Engineer: I want to understand the surface this binder covers: a patch of strands flanked by loops and a stretch of helix, with both positive and negative charges. The target is hydroxymyristoyl-ACP dehydratase from Gammaproteobacteria, possibly one domain of it, and the binder is a nanobody.
Target sequence: MMLPVFLNPPAISKYSLQLSFTLSKDLFWFAGHFPEQAIFPGVAQIDWVMHYAQTYFNITAFGGIDVVKFQSPLCPEDDVVLTIDWLFEKNKLKFEYAKSNKIASTGQINL
Starting binder: QVQLQESGGGLVQPGGSLRLSCAASGTDFAIHRMGWYRQAPGKERELVASILTSVNTIYAESVEGRFTISRDNVKNTLYLQMNSLKPEDTAMYYCRDKVADSWGQGTQVTVSS

Backbone model:
């Protein structure tokens, strides 16, 4: 799985992650999808969330996507902050992708 | 039961300042990501700022440089310092525990008229 290089050390707590990175133009999703403008697709956004949930929370379950909102595109060379919150009592993950201090995507994943 | 109680809202002139507080109980406050959201009439509730640690914060573009989120993990209290207030900051402001998915009842901020 292609993964980003972090700009800062990950912030890790019992139920929360905060990850900062640049979306490299060399990520394979950016080639061939949109000749005028490449975007980081929603499926890849979910795949990264589940990867980091497994890495830092040891979560291996995936029960589907409850809701997702893509408010603005994530593009090559964007500096992005990904937050993941584990709603343990609700058996859900909530995530947010932000760029330029504006929320670009949010979602909830059932575990 | 998680309980979140906001205070510190009010009426203020443009360019003024307010400090919001949110007292939290019934939650493991020190390790939960906390946030301030706001809702203006006719608009969706939007994130204003969130905080995990003193150096892991996120701000809405519209408030960055003017608002500061902070937390006191001894007092279990979340803060929002609001400077250089504008009429477009007028909204009901809500405290949220983003791990417990719990909300306060809100405090009204009204800038000018």
């Amino acid at each position: 799985m292609m993964l980003p290089v972090f700009l800062n050390p990950p912030a890790i707590s019992k139920y929360s992650l905060q990850l900062s990175f640049t979306l490299s133009k060399d990520l394979f999703w950016f080639a061939g999808h949109f000749p005028e403008q490449a975007i980081f697709p929603g499926v890849a956004q979910i795949d990264w969330v589940m990867h980091y949930a497994q890495t830092y929370f040891n979560i291996t379950a995936f029960g589907g996507i409850d809701v997702v909102k893509f408010q603005s595109p994530l593009c090559p060379e964007d500096d992005v902050v990904l937050t993941i919150d584990w709603l343990f009592e609700k058996n859900k993950l909530k995530f947010e992708y932000a760029k330029s201090n504006k929320i670009a995507s949010t979602g909830q994943i059932n575990l | 039961q998680v309980q979140l109680q906001e205070s510190g809202g009010g009426l203020v002139q443009p360019g003024g300042s307010l400090r919001l507080s949110c007292a939290a109980s019934g939650t493991d406050f020190a390790i939960h990501r906390m946030g301030w959201y706001r809702q203006a009439p006719g608009k969706e509730r939007e994130l204003v700022a969130s905080i995990l640690t003193s150096v892991n914060t996120i701000y809405a573009e519209s408030v960055e440089g003017r608002f500061t989120i902070s937390r006191d993990n001894v007092k279990n209290t979340l803060y929002l310092q609001m400077n250089s207030l504008k009429p477009e900051d007028t909204a009901m402001y809500y405290c949220r525990d983003k791990v417990a998915d719990s909300w306060g009842q809100g405090t009204q901020v009204t800038v000018s008229s």

Analyst: Number both chains sequentially as shown. On the target, loop residues Ala11 to Tyr15 lead into a strand at Ser16 to Gln18. Beside it lie strand residues Thr83, Asp85, Leu87, Lys94 and Glu96, with Lys90 in a helix and Asn101 in a loop. Every structure and every verdict here is computed, a model's opinion of the interface and not a laboratory measurement. In the starting template, the binder's Arg33 pairs with Asp85, Lys98 with Glu96, and Asp101 with Lys90 and Lys94.

Engineer: Take CDR2 first. Ile58 makes only light contact with the target's Gln18, Val81 and Thr83. What does Ile58Glu do?

Analyst: Predicted affinity is much lower, so the template stays. The model no longer settles on a reliable placement for the binder. Probably a negative charge suits this partly nonpolar spot poorly.

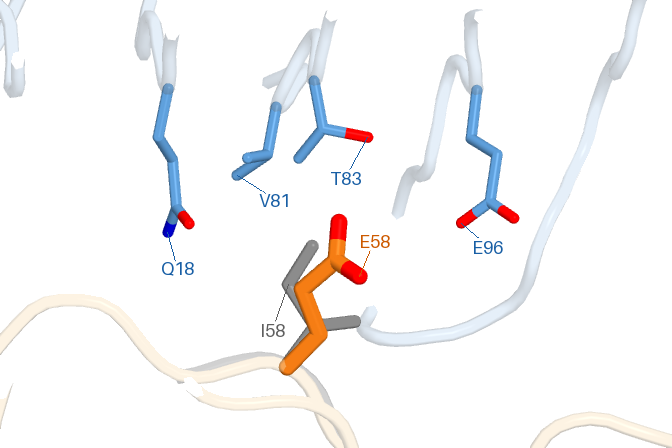
Close-up of Ile58Glu laid onto the earlier design's pose, with the old side chain gray, the new one orange, and the target's Gln18, Val81, Thr83 and Glu96 blue. Only one of the repeated predictions is pictured each time, with dashes for its possible hydrogen bonds; the text follows the consensus of the predictions, so the two can differ.

Engineer: Now CDR1. Arg33 hydrogen-bonds to Gln18 and to the backbone of Leu17, rests against Thr83 and forms a salt bridge with Asp85. The variant is Arg33Pro.

Analyst: The substitution is expected to hurt badly, and the template is kept. Again the predicted pose can't be trusted. Proline has no charge to offer Asp85, which is the likeliest reason.

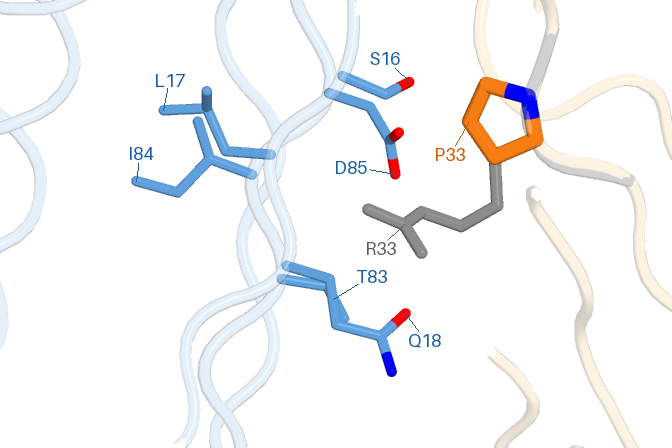
Close-up of Arg33Pro laid onto the earlier design's pose, with the target's Ser16, Leu17, Gln18, Thr83, Ile84 and Asp85.

Engineer: Next, four together: Asn56Thr/Ile58Arg/Lys98Asp/Asp101Tyr. Asn56 sits against Ala11, Ile58 lightly meets Gln18, Val81 and Thr83, Lys98 pairs with Glu96, and Asp101 touches Leu87 and pairs with Lys90 and Lys94.

Analyst: The modelled interaction gets much weaker, and none of the four is carried forward. No dependable pose remains. Two salt bridges lose their binder partner, and Asp98 would put a negative charge near Glu96; that may contribute, but the set can't be divided into single effects.

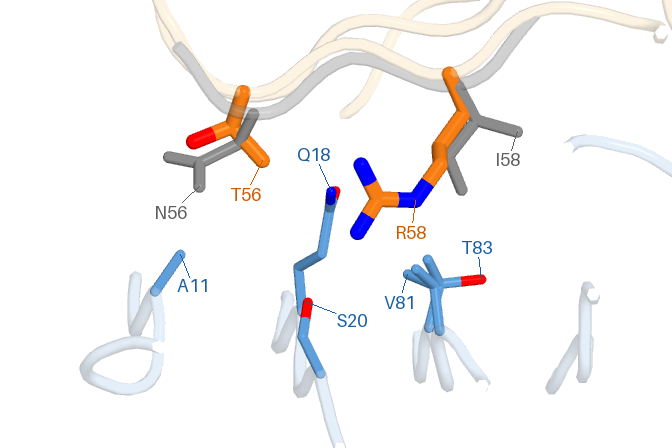
Close-up of Asn56Thr and Ile58Arg laid onto the earlier design's pose, with the target's Ala11, Gln18, Ser20, Val81 and Thr83.

Engineer: Another set: Ile31Ser/Asn56Trp/Tyr59Asn/Arg96Trp. Ile31 lies on Lys14 and Tyr15, Asn56 on Ala11, and Tyr59 just reaches Asn101. Arg96 sits near Lys94, a like charge.

Analyst: Much lower predicted affinity, so the template is unchanged. The model is unsure where the binder sits, which leaves no contacts to interpret and no way to single out one substitution.

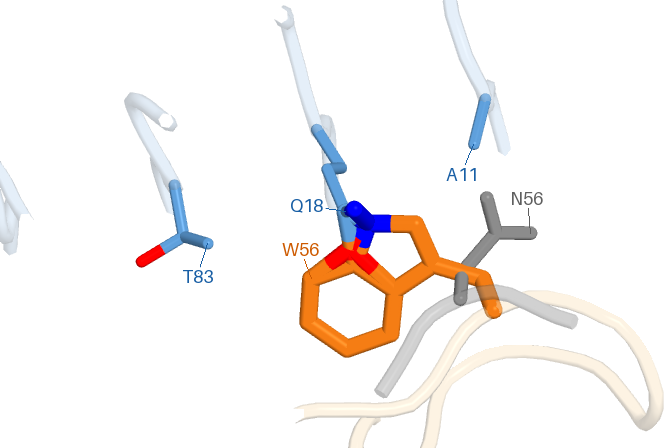
Close-up of Asn56Trp, with the target's Ala11, Gln18 and Thr83.

Engineer: In CDR3, Lys98Phe by itself. It gives up the salt bridge with Glu96.

Analyst: Predicted affinity is much higher, and Phe98 joins the template. The new side chain only lightly meets Asp85 and Leu87, so the listed contacts don't account for the size of the gain. A large, nonpolar aromatic may simply suit this spot better than a charged chain.

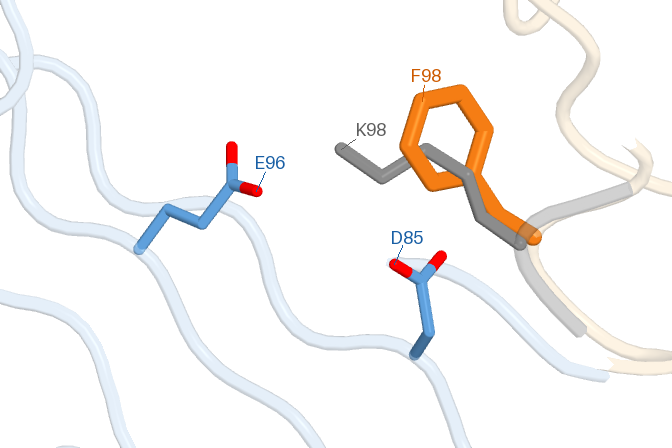
Close-up of Lys98Phe, with the target's Asp85 and Glu96.

Engineer: With Phe98 in place, Leu52 in CDR2 rests on Ala11 and Ser16. What about Leu52Gln?

Analyst: It is expected to hurt, so Leu52 stays. Gln52 actually gains hydrogen bonds to the backbone of Ala11 and Ser16 and still packs there, reaching Ser13 too. The extra contacts don't explain the loss; perhaps the cost of burying a polar side chain outweighs them.

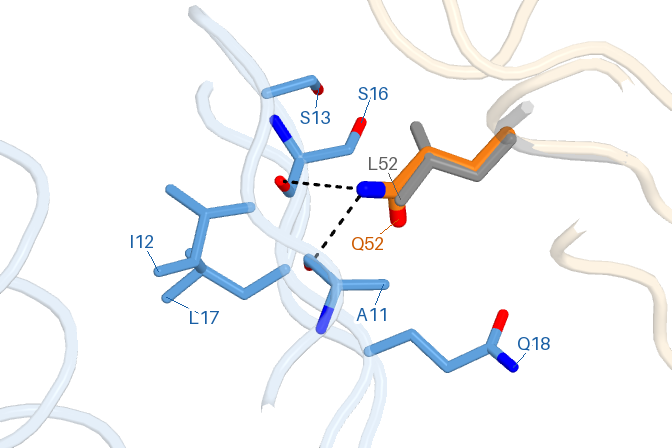
Close-up of Leu52Gln, with the target's Ala11, Ile12, Ser13, Ser16, Leu17 and Gln18.

Engineer: Back to CDR1 for Ile31Glu. The isoleucine packs against Lys14 and Tyr15.

Analyst: The modelled interaction gets stronger, and Glu31 enters the template. It keeps the packing, and its side chain hydrogen-bonds to the backbone of Lys14 while its own backbone bonds to Ser13. His32 now packs on Tyr15, though Glu64 loses its hydrogen bond to Asn101. A negative charge beside Lys14 is a plausible benefit.

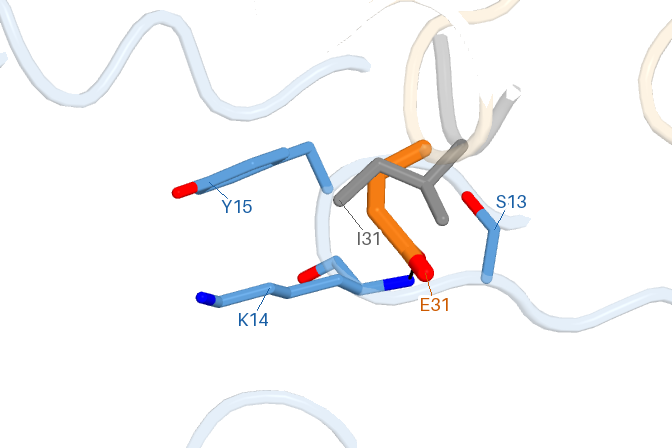
Close-up of Ile31Glu, with the target's Ser13, Lys14 and Tyr15.

Engineer: Tyr59 in CDR2 makes only slight contact with Asn101. Does Tyr59Leu matter?

Analyst: Hardly: predicted affinity is about the same, and the template keeps Tyr59. Leu59 has the same slight contact, so the side chain seems to contribute little here.

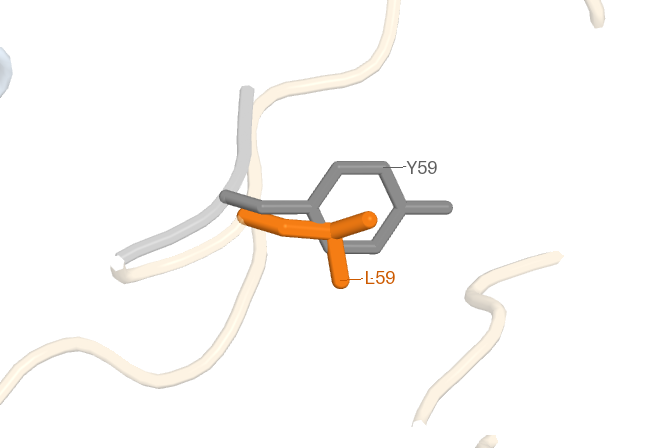
Close-up of Tyr59Leu, where no target residue is close enough to be drawn.

Engineer: Leu52 again, this time as Leu52Glu. It still packs on Ala11 and Ser16.

Analyst: Predicted affinity drops a long way, and Leu52 remains. Glu52 packs on Gln18 instead, Thr53 picks up Ser13, and both of Glu31's hydrogen bonds disappear. A full charge is probably a poor replacement for a nonpolar side chain next to Ala11.

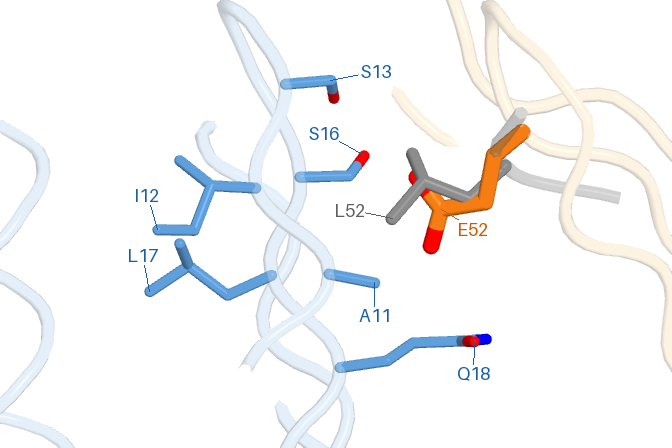
Close-up of Leu52Glu, with the target's Ala11, Ile12, Ser13, Ser16, Leu17 and Gln18.

Engineer: Ser54, also in CDR2, has no lasting contact with the target. The variant is Ser54Thr.

Analyst: No real change is predicted, and the template stays as it is. Thr54 finds no lasting contact either, which fits a position outside the interface.

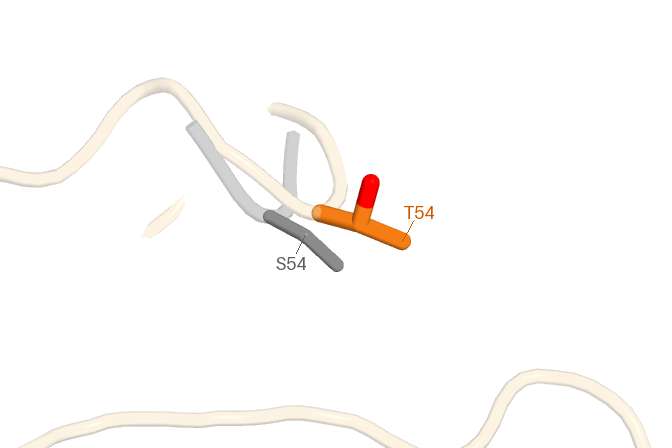
Close-up of Ser54Thr, where no target residue is close enough to be drawn.

Engineer: In CDR3, Asp101 packs on Leu87 and forms salt bridges with Lys90 and Lys94. Try Asp101Val.

Analyst: The modelled interaction gets weaker, so Asp101 stays. Val101 packs on Leu87 and Lys90, and Ile58 gains Gln18, but both salt bridges are gone. Losing the negative charge between two lysines is the likely cost.

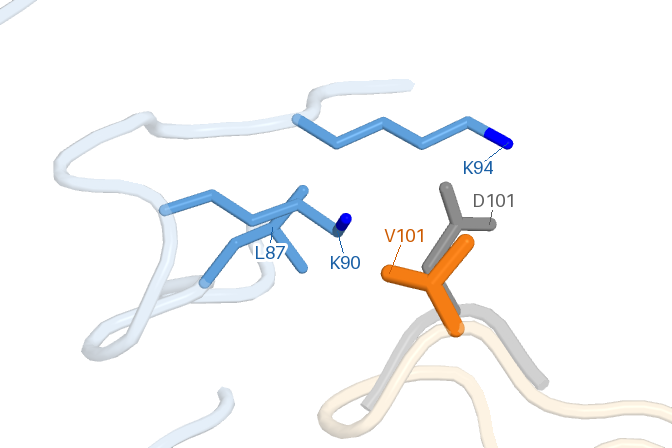
Close-up of Asp101Val, with the target's Leu87, Lys90 and Lys94.

Engineer: A set across three loops: Ala30Ser/Thr53Asn/Ser54Pro/Phe98Gly. The first three positions have no steady target contact, and Phe98 lightly touches Asp85 and Leu87.

Analyst: This one is expected to hurt severely, and nothing is carried forward. Gly98 keeps those light contacts, but Arg33 and Leu52 no longer pack on Ser16, and Asp101 loses its salt bridge with Lys94. Arg33 does gain a hydrogen bond to Thr83. Losing the aromatic bulk at 98 is a suspect, but this set alone can't prove it.

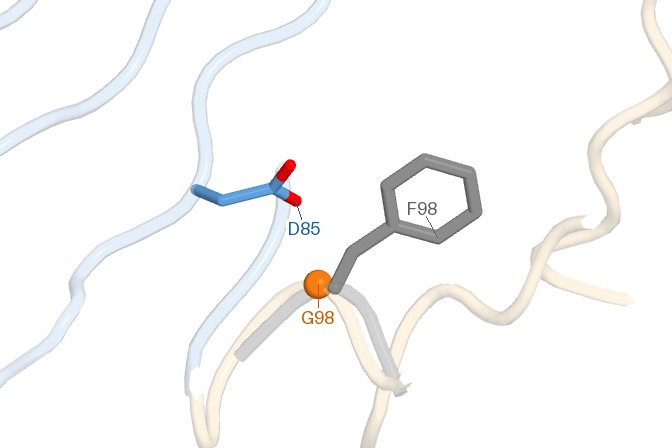
Close-up of Phe98Gly, with the target's Asp85.

Engineer: Then Leu52Ile/Phe98Pro/Ala100Gly/Asp101Tyr. Leu52 packs on Ala11 and Ser16, Phe98 grazes Asp85 and Leu87, Ala100 grazes Lys90, and Asp101 holds Leu87 and its two lysines.

Analyst: Much weaker in the model, so the template stands. Ile52 packs on Ala11 and Gln18, Pro98 keeps its light touches, Gly100 loses its own, and Tyr101 packs on Leu87 and Lys90 without a salt bridge. The missing charge at 101 may be part of it, but the four effects are tangled.

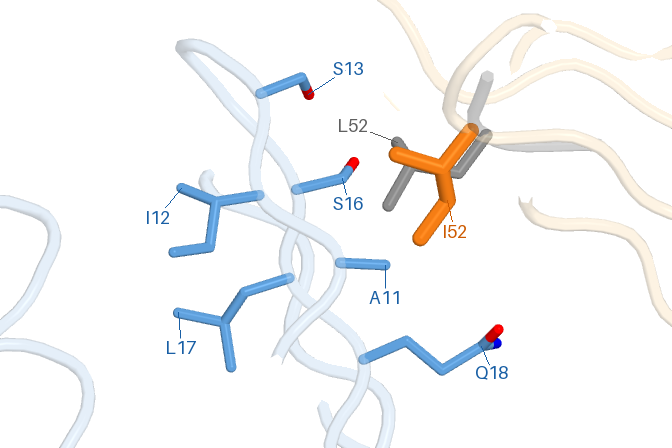
Close-up of Leu52Ile, with the target's Ala11, Ile12, Ser13, Ser16, Leu17 and Gln18.

Engineer: Four in CDR2: Thr53Ser/Val55Gly/Asn56Ala/Ile58Phe. Thr53 and Val55 have no steady contact, Asn56 packs on Ala11, and Ile58 lightly meets Gln18, Val81 and Asn101.

Analyst: Predicted affinity is higher, and all four enter the template. Phe58 packs on Ala98 and Asn101, while Ala56 and Ser53 make only light contacts. Arg33 adds a salt bridge with Glu96, and the backbones of Thr57 and Glu61 hydrogen-bond to Gln18 and Asn101. Glu31 loses its hydrogen bonds. The larger aromatic at 58 may help, but no single substitution can claim the gain.

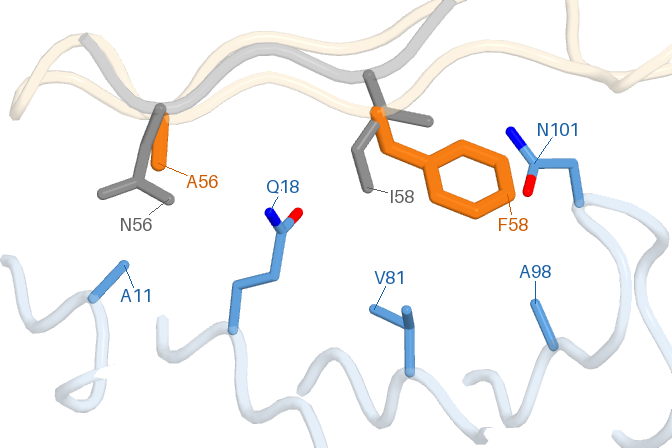
Close-up of Ile58Phe and Asn56Ala, with the target's Ala11, Gln18, Val81, Ala98 and Asn101.

Engineer: Arg33 now packs on Ser16 and Thr83 and pairs with both Asp85 and Glu96. What happens with Arg33Ser?

Analyst: A large drop in predicted affinity; Arg33 stays. The model loses confidence in the pose altogether. Serine is small and uncharged, so it can't answer the two acids.

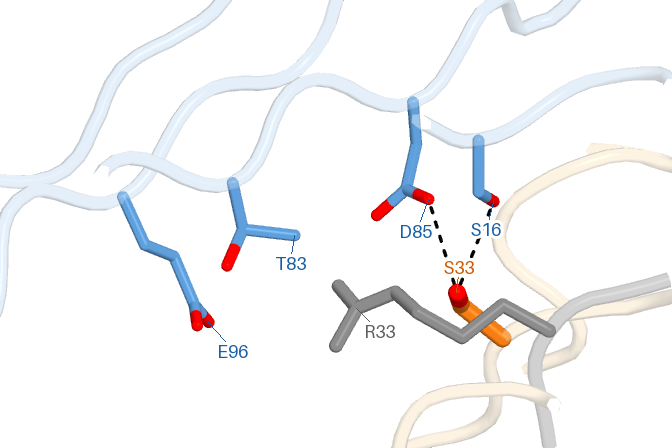
Close-up of Arg33Ser, with the target's Ser16, Thr83, Asp85 and Glu96.

Engineer: And Phe98Gly alone, on this template? Phe98 lightly touches Asp85, Leu87 and Glu96.

Analyst: It is expected to hurt badly, so Phe98 is retained. Gly98 still grazes Asp85 and Leu87. Tyr37 and Ser50 gain hydrogen bonds to Glu96 and Gln18, yet Arg33 loses its salt bridge with Glu96. Glycine has no side chain to fill the space, a likely reason, and here the substitution stands alone.

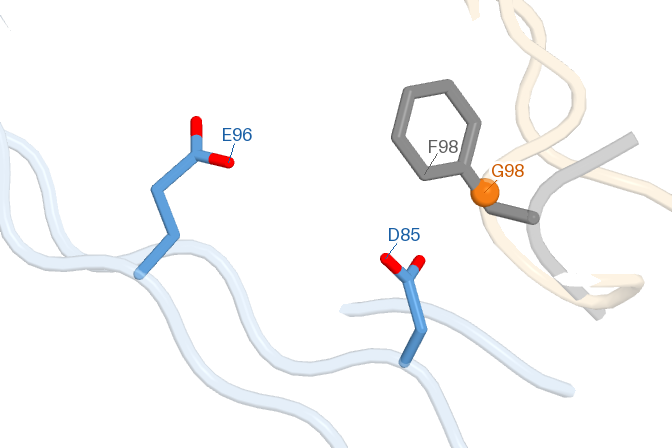
Close-up of Phe98Gly, with the target's Asp85 and Glu96.

Engineer: So which design stands at the end?

Analyst: The one with Lys98Phe, Ile31Glu and the set Thr53Ser/Val55Gly/Asn56Ala/Ile58Phe. Its predicted affinity is much higher than the starting design's, and its modelled interface is confident.
Final binder: QVQLQESGGGLVQPGGSLRLSCAASGTDFAEHRMGWYRQAPGKERELVASILSSGATFYAESVEGRFTISRDNVKNTLYLQMNSLKPEDTAMYYCRDFVADSWGQGTQVTVSS

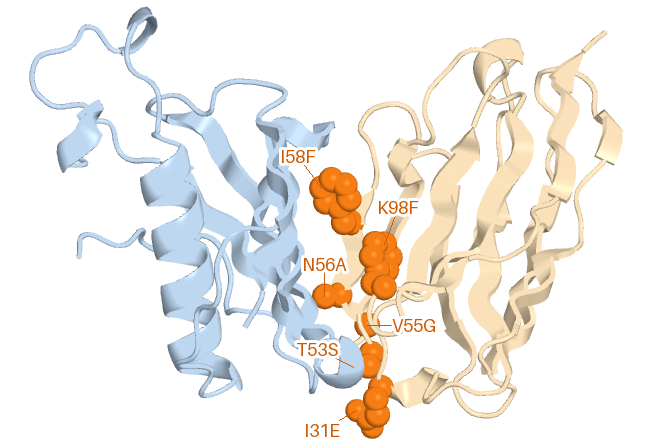
The whole final complex, with the target pale blue, the binder pale orange, and the side chains that differ from the start shown as orange spheres.

Engineer: What does this target want from a binder?

Analyst: The predictions favor a positive side chain at 33, facing Asp85 and Glu96; proline and serine there both fare far worse. They favor a negative one at 101, between Lys90 and Lys94, since valine alone weakens the interaction. At 31, glutamate beside Lys14 is preferred to isoleucine.

Nonpolar side chains matter too. Leucine suits 52, near Ala11 and Ser16: glutamine is worse and glutamate much worse. Phenylalanine suits 98, where lysine and glycine are both much poorer in single comparisons, though its light contacts don't fully show why. At 58, avoid glutamate; phenylalanine looks promising, but it was only tested alongside three other substitutions.

Positions 54 and 59 tolerate the single substitutions tried, so they are weak places to look for gains. Arg96 still sits near Lys94, a like charge, and its only replacement came within a failing set, so that question stays open.